Q: What is the target, and how does the starting design sit on it?

A: The target is a helix-turn-helix transcriptional regulator from Zoogloea, possibly just one domain of it, and the binder is a 79-residue minibinder. All structures and binding changes here are computed predictions, not measurements.

Target: MWEDRIVCRLRNSSYRRRNGLDAAAAFGKVLRRLRRQRGLTQEQLGLESDLRRTYVSVLELGRQQPSLTTILKLAAALGEPPGALVDLAADELRRGHHKPRQS

Starting design: ETLIEKLERMLDEGEGHEEFMQALENGEDIEELAGEEVQQAIQAAAEELKEELGDEEDEDDVFDYVLELFIYLARRRRQ

Computed backbone of the complex, before any changes:
């Protein structure tokens, strides 16, 4: 309700800081999608991956890029191959950063 | 006490949020640096808000909302 409007306004009125944060946002979107597909809460994923729940939230919100160690922990916790999160994040970036077609 | 007033008081009284914000802005792994005090505070505030909102709100969405508001307020103070 009101929180939906505030969160949307904060995210929409928030200036995207740098192009690197686009990658963080892509990773966070993938992470949230896979977590929900597995039926896990943020707390359960945090426990399974040995990460703080706050850090899982930070990553899903796109507020930080994960270290390699974190990526590996998350992939293992989600039952995914080590590189799956990176591959999917790269796919998300391509969908969000369409280049004009070369002619 | 409103959620914003609670979060502002947490920012006034605690010191852990400065390390958390530095790590967040510097791109450092929060799990490796600190954040237990911030996590506990955010979780407590989110649990209170969840109780007010009822069963219709997803617990993770409520937690994300509180954390994002906390970050917003903390950044405003650093300006």
């Amino acid at each position: 309700m009101w929180e939906d409007r505030i969160v949307c306004r904060l995210r929409n009125s928030s200036y995207r800081r740098r192009n690197g944060l686009d990658a963080a946002a892509a990773f966070g979107k993938v992470l949230r999608r896979l977590r929900r597909q597995r039926g896990l809460t943020q707390e359960q994923l945090g426990l399974e991956s040995d990460l703080r729940r706050t850090y899982v939230s930070v990553l899903e919100l796109g507020r930080q890029q994960p270290s390699l160690t974190t990526i590996l922990k998350l992939a293992a916790a989600l039952g995914e191959p080590p590189g799956a999160l990176v591959d999917l994040a790269a796919d998300e970036l391509r969908r969000g950063h369409h280049k004009p077609r070369q002619s | 006490e409103t959620l914003i007033e609670k979060l502002e008081r947490m920012l006034d009284e605690g010191e852990g949020h400065e390390e958390f914000m530095q790590a967040l802005e510097n791109g450092e792994d929060i799990e490796e640096l600190a954040g237990e005090e911030v996590q506990q505070a955010i979780q407590a505030a989110a649990e209170e808000l969840k109780e007010e909102l009822g069963d219709e709100e997803d617990e993770d969405d409520v937690f994300d909302y509180v954390l994002e508001l906390f970050i917003y307020l903390a950044r405003r103070r650093r300006q």

The binder's fourth helix lies across the target, pairing Asp60, Asp61, Asp64 and Glu68 with target arginines, while its Phe63 and Leu67 rest against target Thr54. Its second helix and the following loop reach target Tyr55, Arg63 and Gln64. Each round is compared with the current lead, initially this design.

Q: Before I order Ala23Pro + Arg75Tyr, does it hurt binding?

A: Yes, predicted binding suffers. In the binder's second helix, Ala23 makes a backbone hydrogen bond to target Gln64, which proline only grazes. Tyr75 removes a like-charge encounter with target Arg63 but finds no lasting contact, and binder Glu68 loses its salt bridge to that arginine. Proline may distort the helix, though either substitution could be responsible.

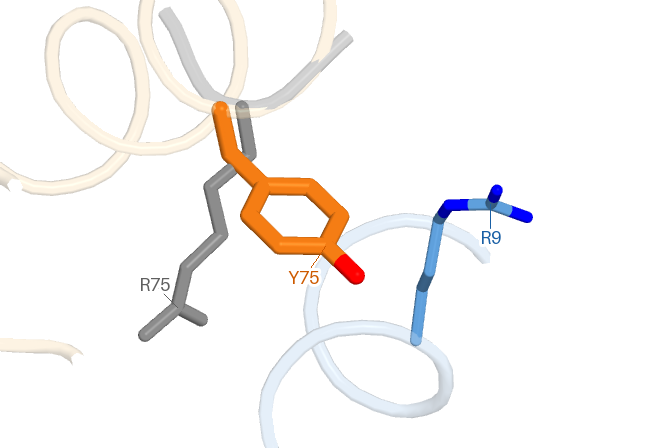
Arg75Tyr near target Arg9, with the old binder laid onto the new pose, the old side chain gray, the new one orange and target residues blue. Here and below, any dashes link polar atoms that lie close in one sampled model; the text counts only contacts that most of the models share.

Q: Is Asp60Pro + Phe63Met likely to gain or lose affinity?

A: It is likely to lose a great deal. Binder Asp60 bridges target Arg35 and Arg53 and hydrogen-bonds to the backbone of target Gln42, while binder Phe63 lies against target Arg53, Thr54 and Ser57. The variant cannot be placed reliably. Losing both a charge and an aromatic ring from the fourth helix plausibly explains this.

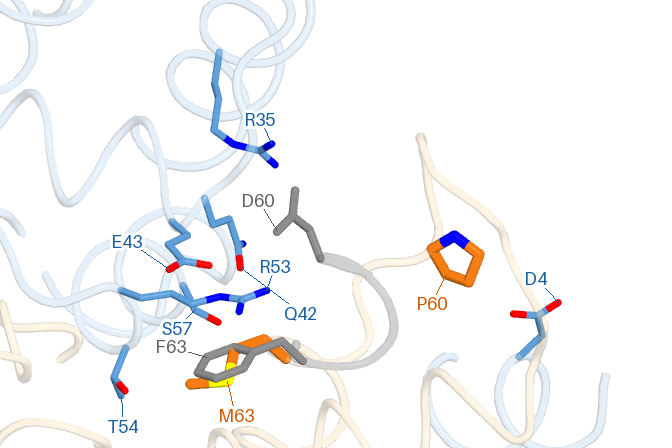
Asp60Pro + Phe63Met laid onto the earlier pose, near target Arg35, Gln42, Arg53, Thr54 and Ser57.

Q: Should Glu28Thr go into affinity maturation?

A: It is optional, as predicted binding is about the same. This binder loop residue hydrogen-bonds to target Gln64 through the backbone before and after, so the side chain seems to matter little.

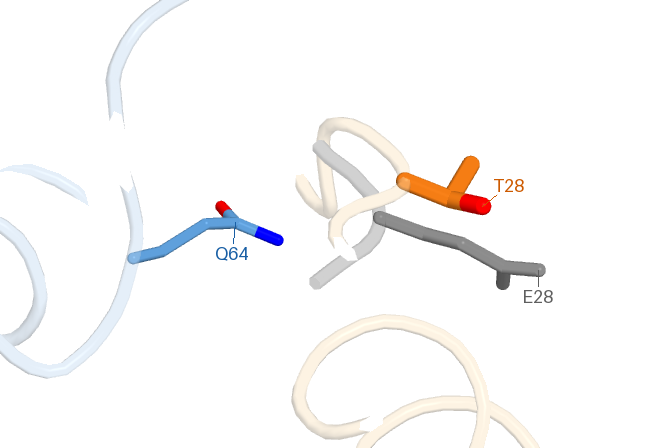
Glu28Thr beside target Gln64.

Q: Would you classify binding with Asp64Trp as increased, decreased or unchanged?

A: Sharply decreased, in the prediction. Binder Asp64 forms a salt bridge with target Arg32, hydrogen-bonds to target Gln42 and Ser57, and touches target Leu61. Tryptophan leaves the binding mode uncertain. It escapes a nearby like charge, target Glu60, but is probably too bulky for this polar site and cannot pair with the arginine.

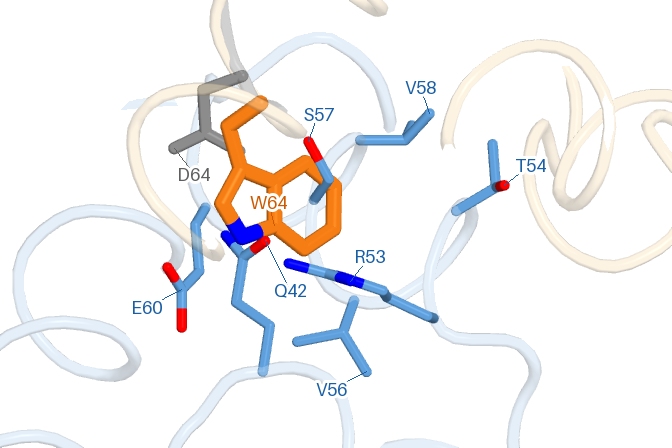
Asp64Trp laid onto the earlier pose, near target Gln42, Ser57 and Glu60.

Q: Should I expect Phe20Tyr + Asp64Glu to boost binding?

A: No, expect a decline. Binder Phe20 rests on target Thr54, which tyrosine hardly reaches. Binder Glu64 keeps the bonds to target Arg32 and Gln42 but loses the one to Ser57, and binder Ala23 and Ile30 slip off target Gln64. Aspartate's shorter reach may fit better, although the tyrosine could share the blame.

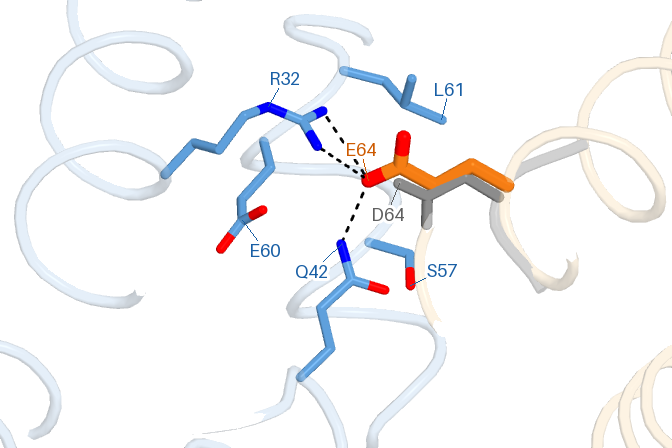
Asp64Glu among target Arg32, Gln42, Ser57, Glu60 and Leu61.

Q: Would Asp29Tyr hurt binding?

A: No, it is predicted to be essentially neutral. Asp29, in the binder's loop, only brushes target Tyr55, Gln64 and Ser67, and tyrosine settles on nothing. Binder Leu24 picks up target Val58 while binder Glu28 loses its bond to target Gln64, perhaps an even trade.

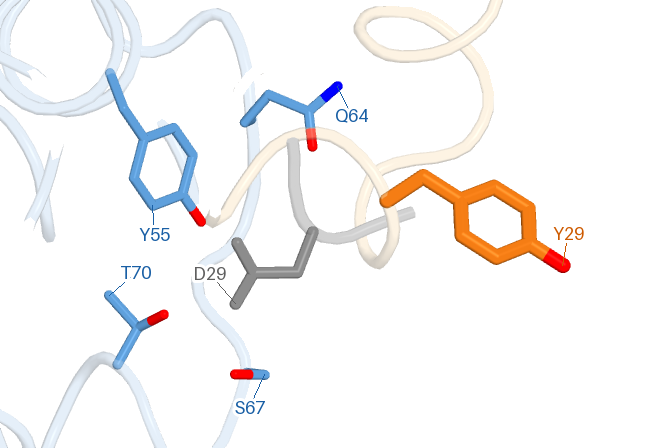
Asp29Tyr near target Tyr55, Gln64, Ser67 and Thr70.

Q: Does Leu24Arg stand to gain or lose affinity?

A: A large loss is predicted. Leu24, in the binder's second helix, leans on target Arg63. Arginine scarcely meets that residue or target Gln64, and the neighboring binder Ala23 loses its hydrogen bond. Replacing a nonpolar contact with a positive charge beside another arginine is the likely problem.

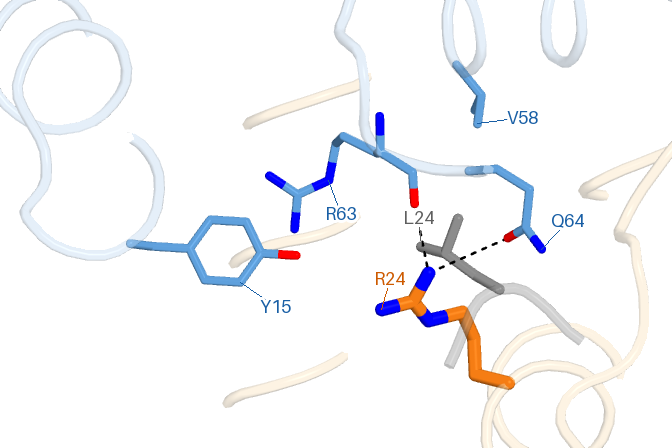
Leu24Arg near target Tyr15, Val58, Arg63 and Gln64.

Q: Is Asp58Trp worth taking forward?

A: No, it seems to undermine predicted binding badly. Asp58, just before the binder's fourth helix, forms a salt bridge with target Arg36. Tryptophan makes no lasting contact, and a new hydrogen bond from binder Asp29 to target Tyr55 does not compensate. The lost charge may matter, but aspartate is also good at capping the start of a helix.

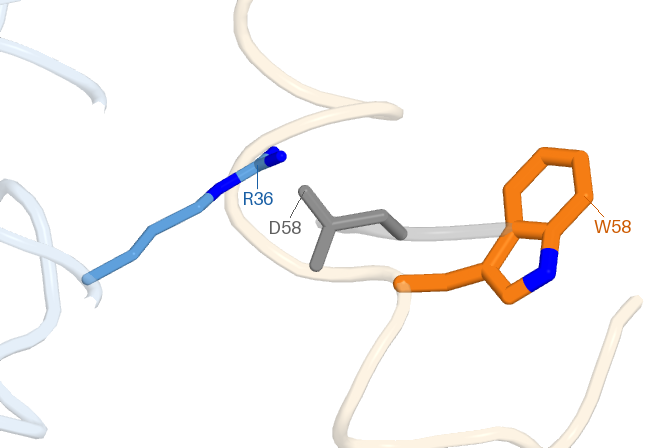
Asp58Trp near target Arg36.

Q: How would you classify the effect of Ala34Ile + Ile71Tyr?

A: Predicted binding is increased, and this becomes the current lead. Ala34, in the binder's loop, has no stable contact, whereas isoleucine nestles against target Arg52, Thr54 and Tyr55 and adds a backbone hydrogen bond to Arg52. Binder position 71 lies on target Arg63 with either side chain, and smaller contacts shift elsewhere. Filling unused space at 34 is an appealing explanation, but the pair is not separated.

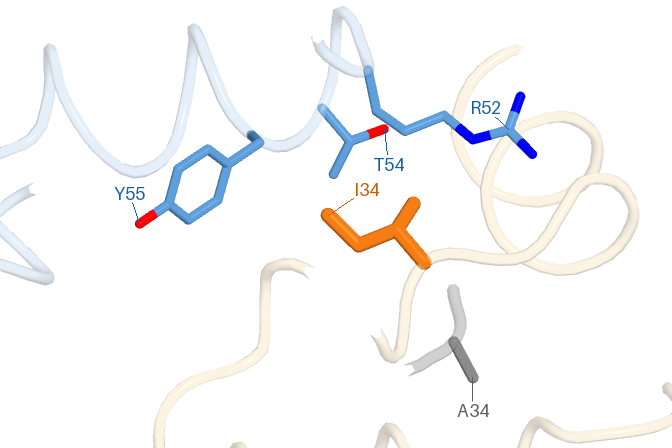
Ala34Ile against target Arg52, Thr54 and Tyr55, with the old binder laid onto the new pose.

Q: Can I expect a boost from Phe63His + Glu68Val?

A: No, expect a steep decline. Binder Phe63 covers target Arg53, Thr54 and Ser57, and binder Glu68 touches target Leu61 and pairs with target Arg63. No dependable complex emerges for the variant. Histidine is smaller and more polar, while valine is uncharged and less suited to a helix, so both could contribute.

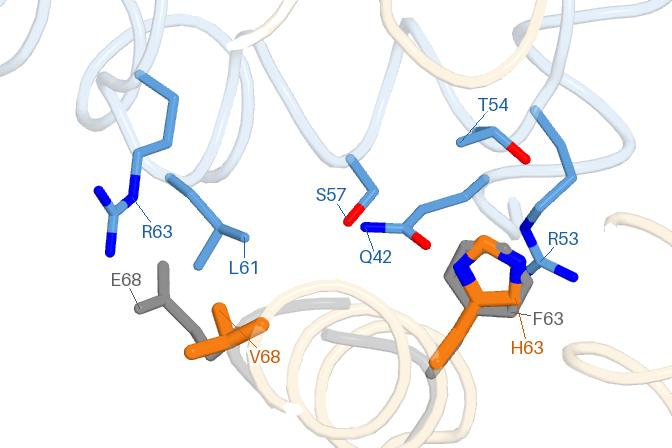
Phe63His + Glu68Val laid onto the earlier pose, near target Arg53, Thr54, Ser57, Leu61 and Arg63.

Q: Before Glu25Val + Asp29Pro goes on an order sheet, does it hurt binding?

A: No, it is predicted to help, and it becomes the current lead. Binder position 25 stays clear of the target, and Pro29 gives up the hydrogen bond that Asp29 now makes to target Gln64. However, binder Ile30 regains side-chain contact with target Gln64, binder Tyr71 hydrogen-bonds to target Arg63, and binder Arg75 no longer crowds that arginine. The benefit looks indirect, perhaps from proline stiffening the loop.

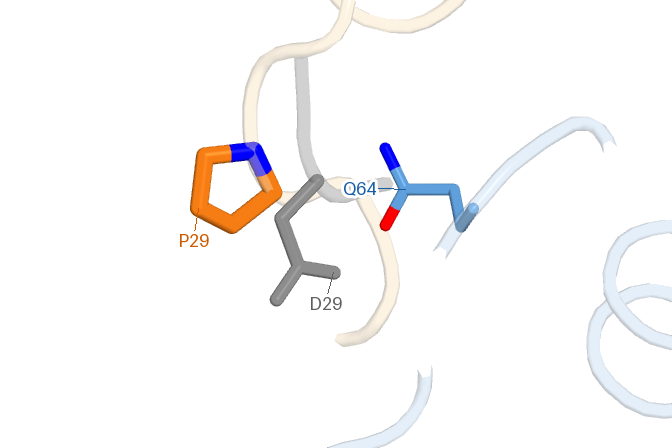
Asp29Pro beside target Gln64, with the old binder laid onto the new pose.

Q: Is affinity likely to rise or fall with Glu31Val + Phe63Met?

A: It is likely to fall a long way. Glu31, in the binder's loop, rests on target Tyr55, and binder Phe63 still covers target Arg53, Thr54 and Ser57. The variant has no trustworthy placement. Every replacement of Phe63 so far accompanies a large predicted loss, suggesting that its flat nonpolar ring matters, though it never changes alone.

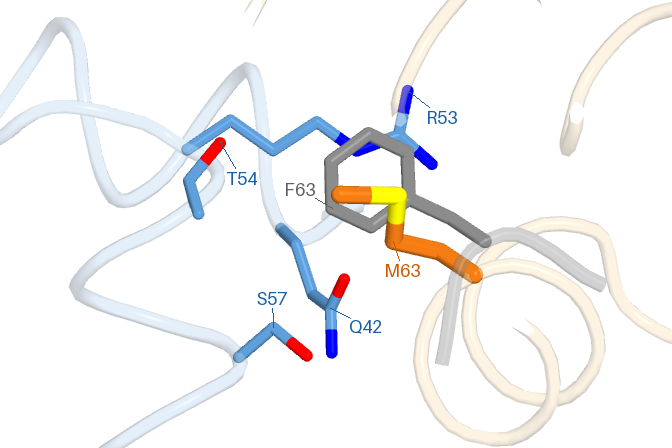
Phe63Met near target Gln42, Arg53, Thr54 and Ser57.

Q: Does Gln39Asp + Glu57Tyr belong in affinity maturation?

A: It is optional, since predicted binding seems unaffected, and the current lead stays. In the binder's third helix, Asp39 keeps glutamine's contact with target Arg52 and hydrogen bonds to target Thr54, but drops the bond to target Arg53's backbone. Binder position 57 has no steady partner either way. Binder Gln43 also releases target Arg53 and binder Asp58 releases target Arg36, so that salt bridge alone may not explain the Asp58Trp result.

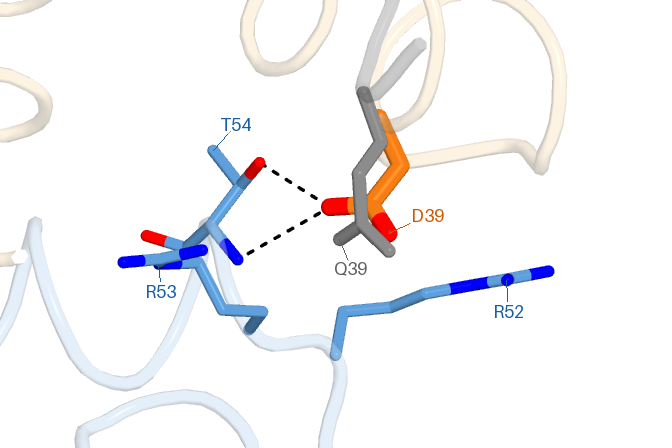
Gln39Asp beside target Arg52, Arg53 and Thr54.

Q: Is binding increased, decreased or unchanged with Ile30Val?

A: Increased, by prediction, making this the current lead. Binder Ile30 touches target Tyr55, Val58 and Gln64, while valine keeps only the Tyr55 contact and the backbone hydrogen bond to Gln64. Meanwhile binder Phe20 returns to target Thr54 and binder Glu31 hydrogen-bonds to target Thr70. The smaller side chain may let its neighbors seat better.

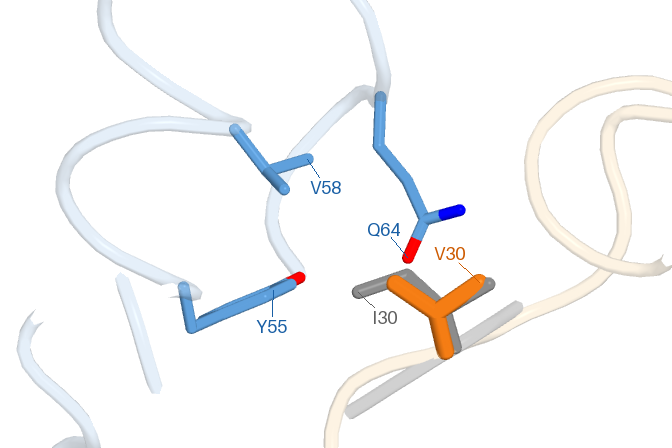
Ile30Val near target Tyr55, Val58 and Gln64.

Q: Should I expect Glu59Asn + Tyr72Ala to improve binding?

A: No, a decline is expected. Neither of these fourth-helix binder positions holds a steady target contact before or after. Binder Phe20 leaves target Thr54 and binder Gln39 gains contact with target Arg53, but the contacts offer no clear explanation.

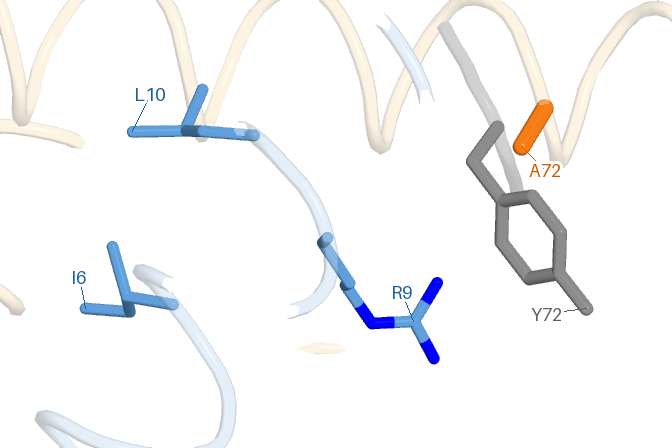
Tyr72Ala near target Ile6, Arg9 and Leu10.

Q: Would ordering Asp64Glu + Leu67Glu cost me any binding?

A: Yes, predicted binding suffers severely. Binder Asp64 holds target Arg32, Gln42 and Ser57, and binder Leu67 sits on target Ser57, Val58 and Leu61. The variant cannot be positioned with confidence. Asp64Glu also appears in an earlier, milder loss, so putting a charge on the nonpolar patch under position 67 may add to the damage.

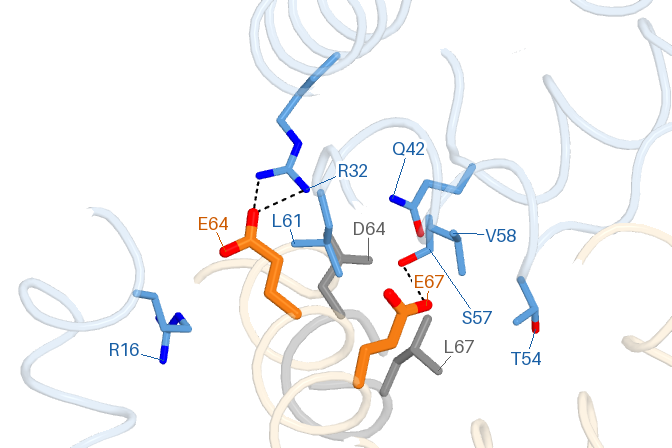
Asp64Glu + Leu67Glu near target Arg32, Gln42, Ser57, Val58 and Leu61.

Q: Is Phe70Leu likely to gain or lose affinity?

A: Likely neither, as predicted affinity holds. This position in the binder's fourth helix makes no lasting target contact with either residue, and leucine keeps it nonpolar. The current lead stays.

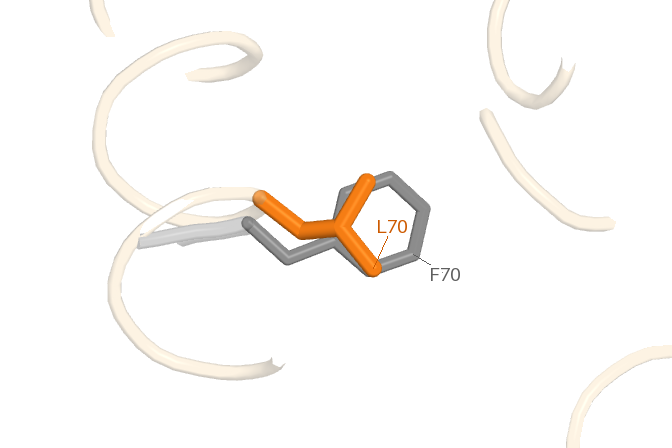
Phe70Leu, with no target residue close enough to be drawn.

Q: Should Glu36Gln + Asp60Thr be taken forward?

A: No, it seems to undermine predicted binding heavily. Glu36, in the binder's third helix, only skims target Arg52, whereas binder Asp60 bridges target Arg35 and Arg53. The variant's docking is uncertain. Both substitutions remove negative charge, but Asp60 is the stronger suspect, given its contacts and the earlier loss involving Asp60Pro.

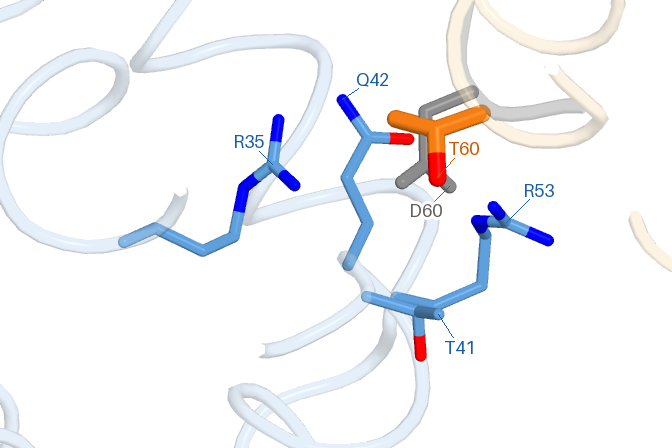
Asp60Thr laid onto the earlier pose, near target Arg35, Thr41, Gln42 and Arg53.

Q: Which design comes out best overall?

A: The one carrying Glu25Val + Asp29Pro + Ile30Val + Ala34Ile + Ile71Tyr. It is predicted to bind far better than the start, with a confidently modelled interface.

Final design: ETLIEKLERMLDEGEGHEEFMQALVNGEPVEELIGEEVQQAIQAAAEELKEELGDEEDEDDVFDYVLELFYYLARRRRQ

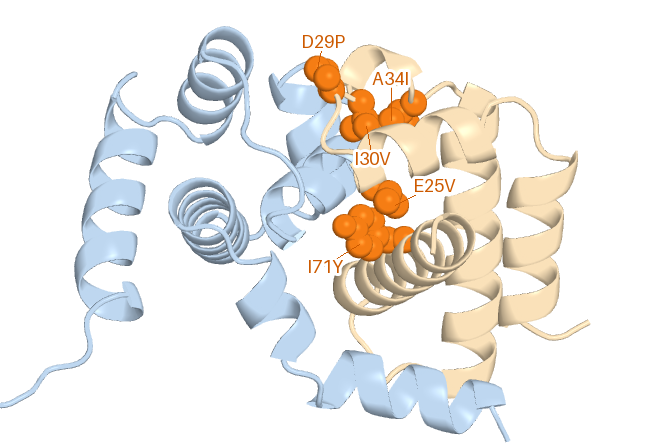
The whole final complex, with the target pale blue, the binder pale orange and side chains that differ from the start as orange spheres.

Q: What does this target want from a binder?

A: The predictions favor acidic residues facing its arginines: binder Asp60 for target Arg35 and Arg53, and binder Asp64 for target Arg32, supported by binder Asp61 and Glu68. Beside these, they favor nonpolar side chains at binder Phe63, Leu67 and Leu24, covering target Thr54, Val58, Leu61 and the stem of Arg63. The binder's loop does best with a compact Val30 and a space-filling Ile34 against target Tyr55, in a design that also has Pro29 nearby and Tyr71 on target Arg63.

Binder positions 28 and 70 tolerate the substitutions tried. The predictions argue against tryptophan at binder positions 58 or 64 and arginine at 24. Less directly, since these come in pairs, they discourage proline at 23, a charge at 67, and replacing Asp60 or Phe63.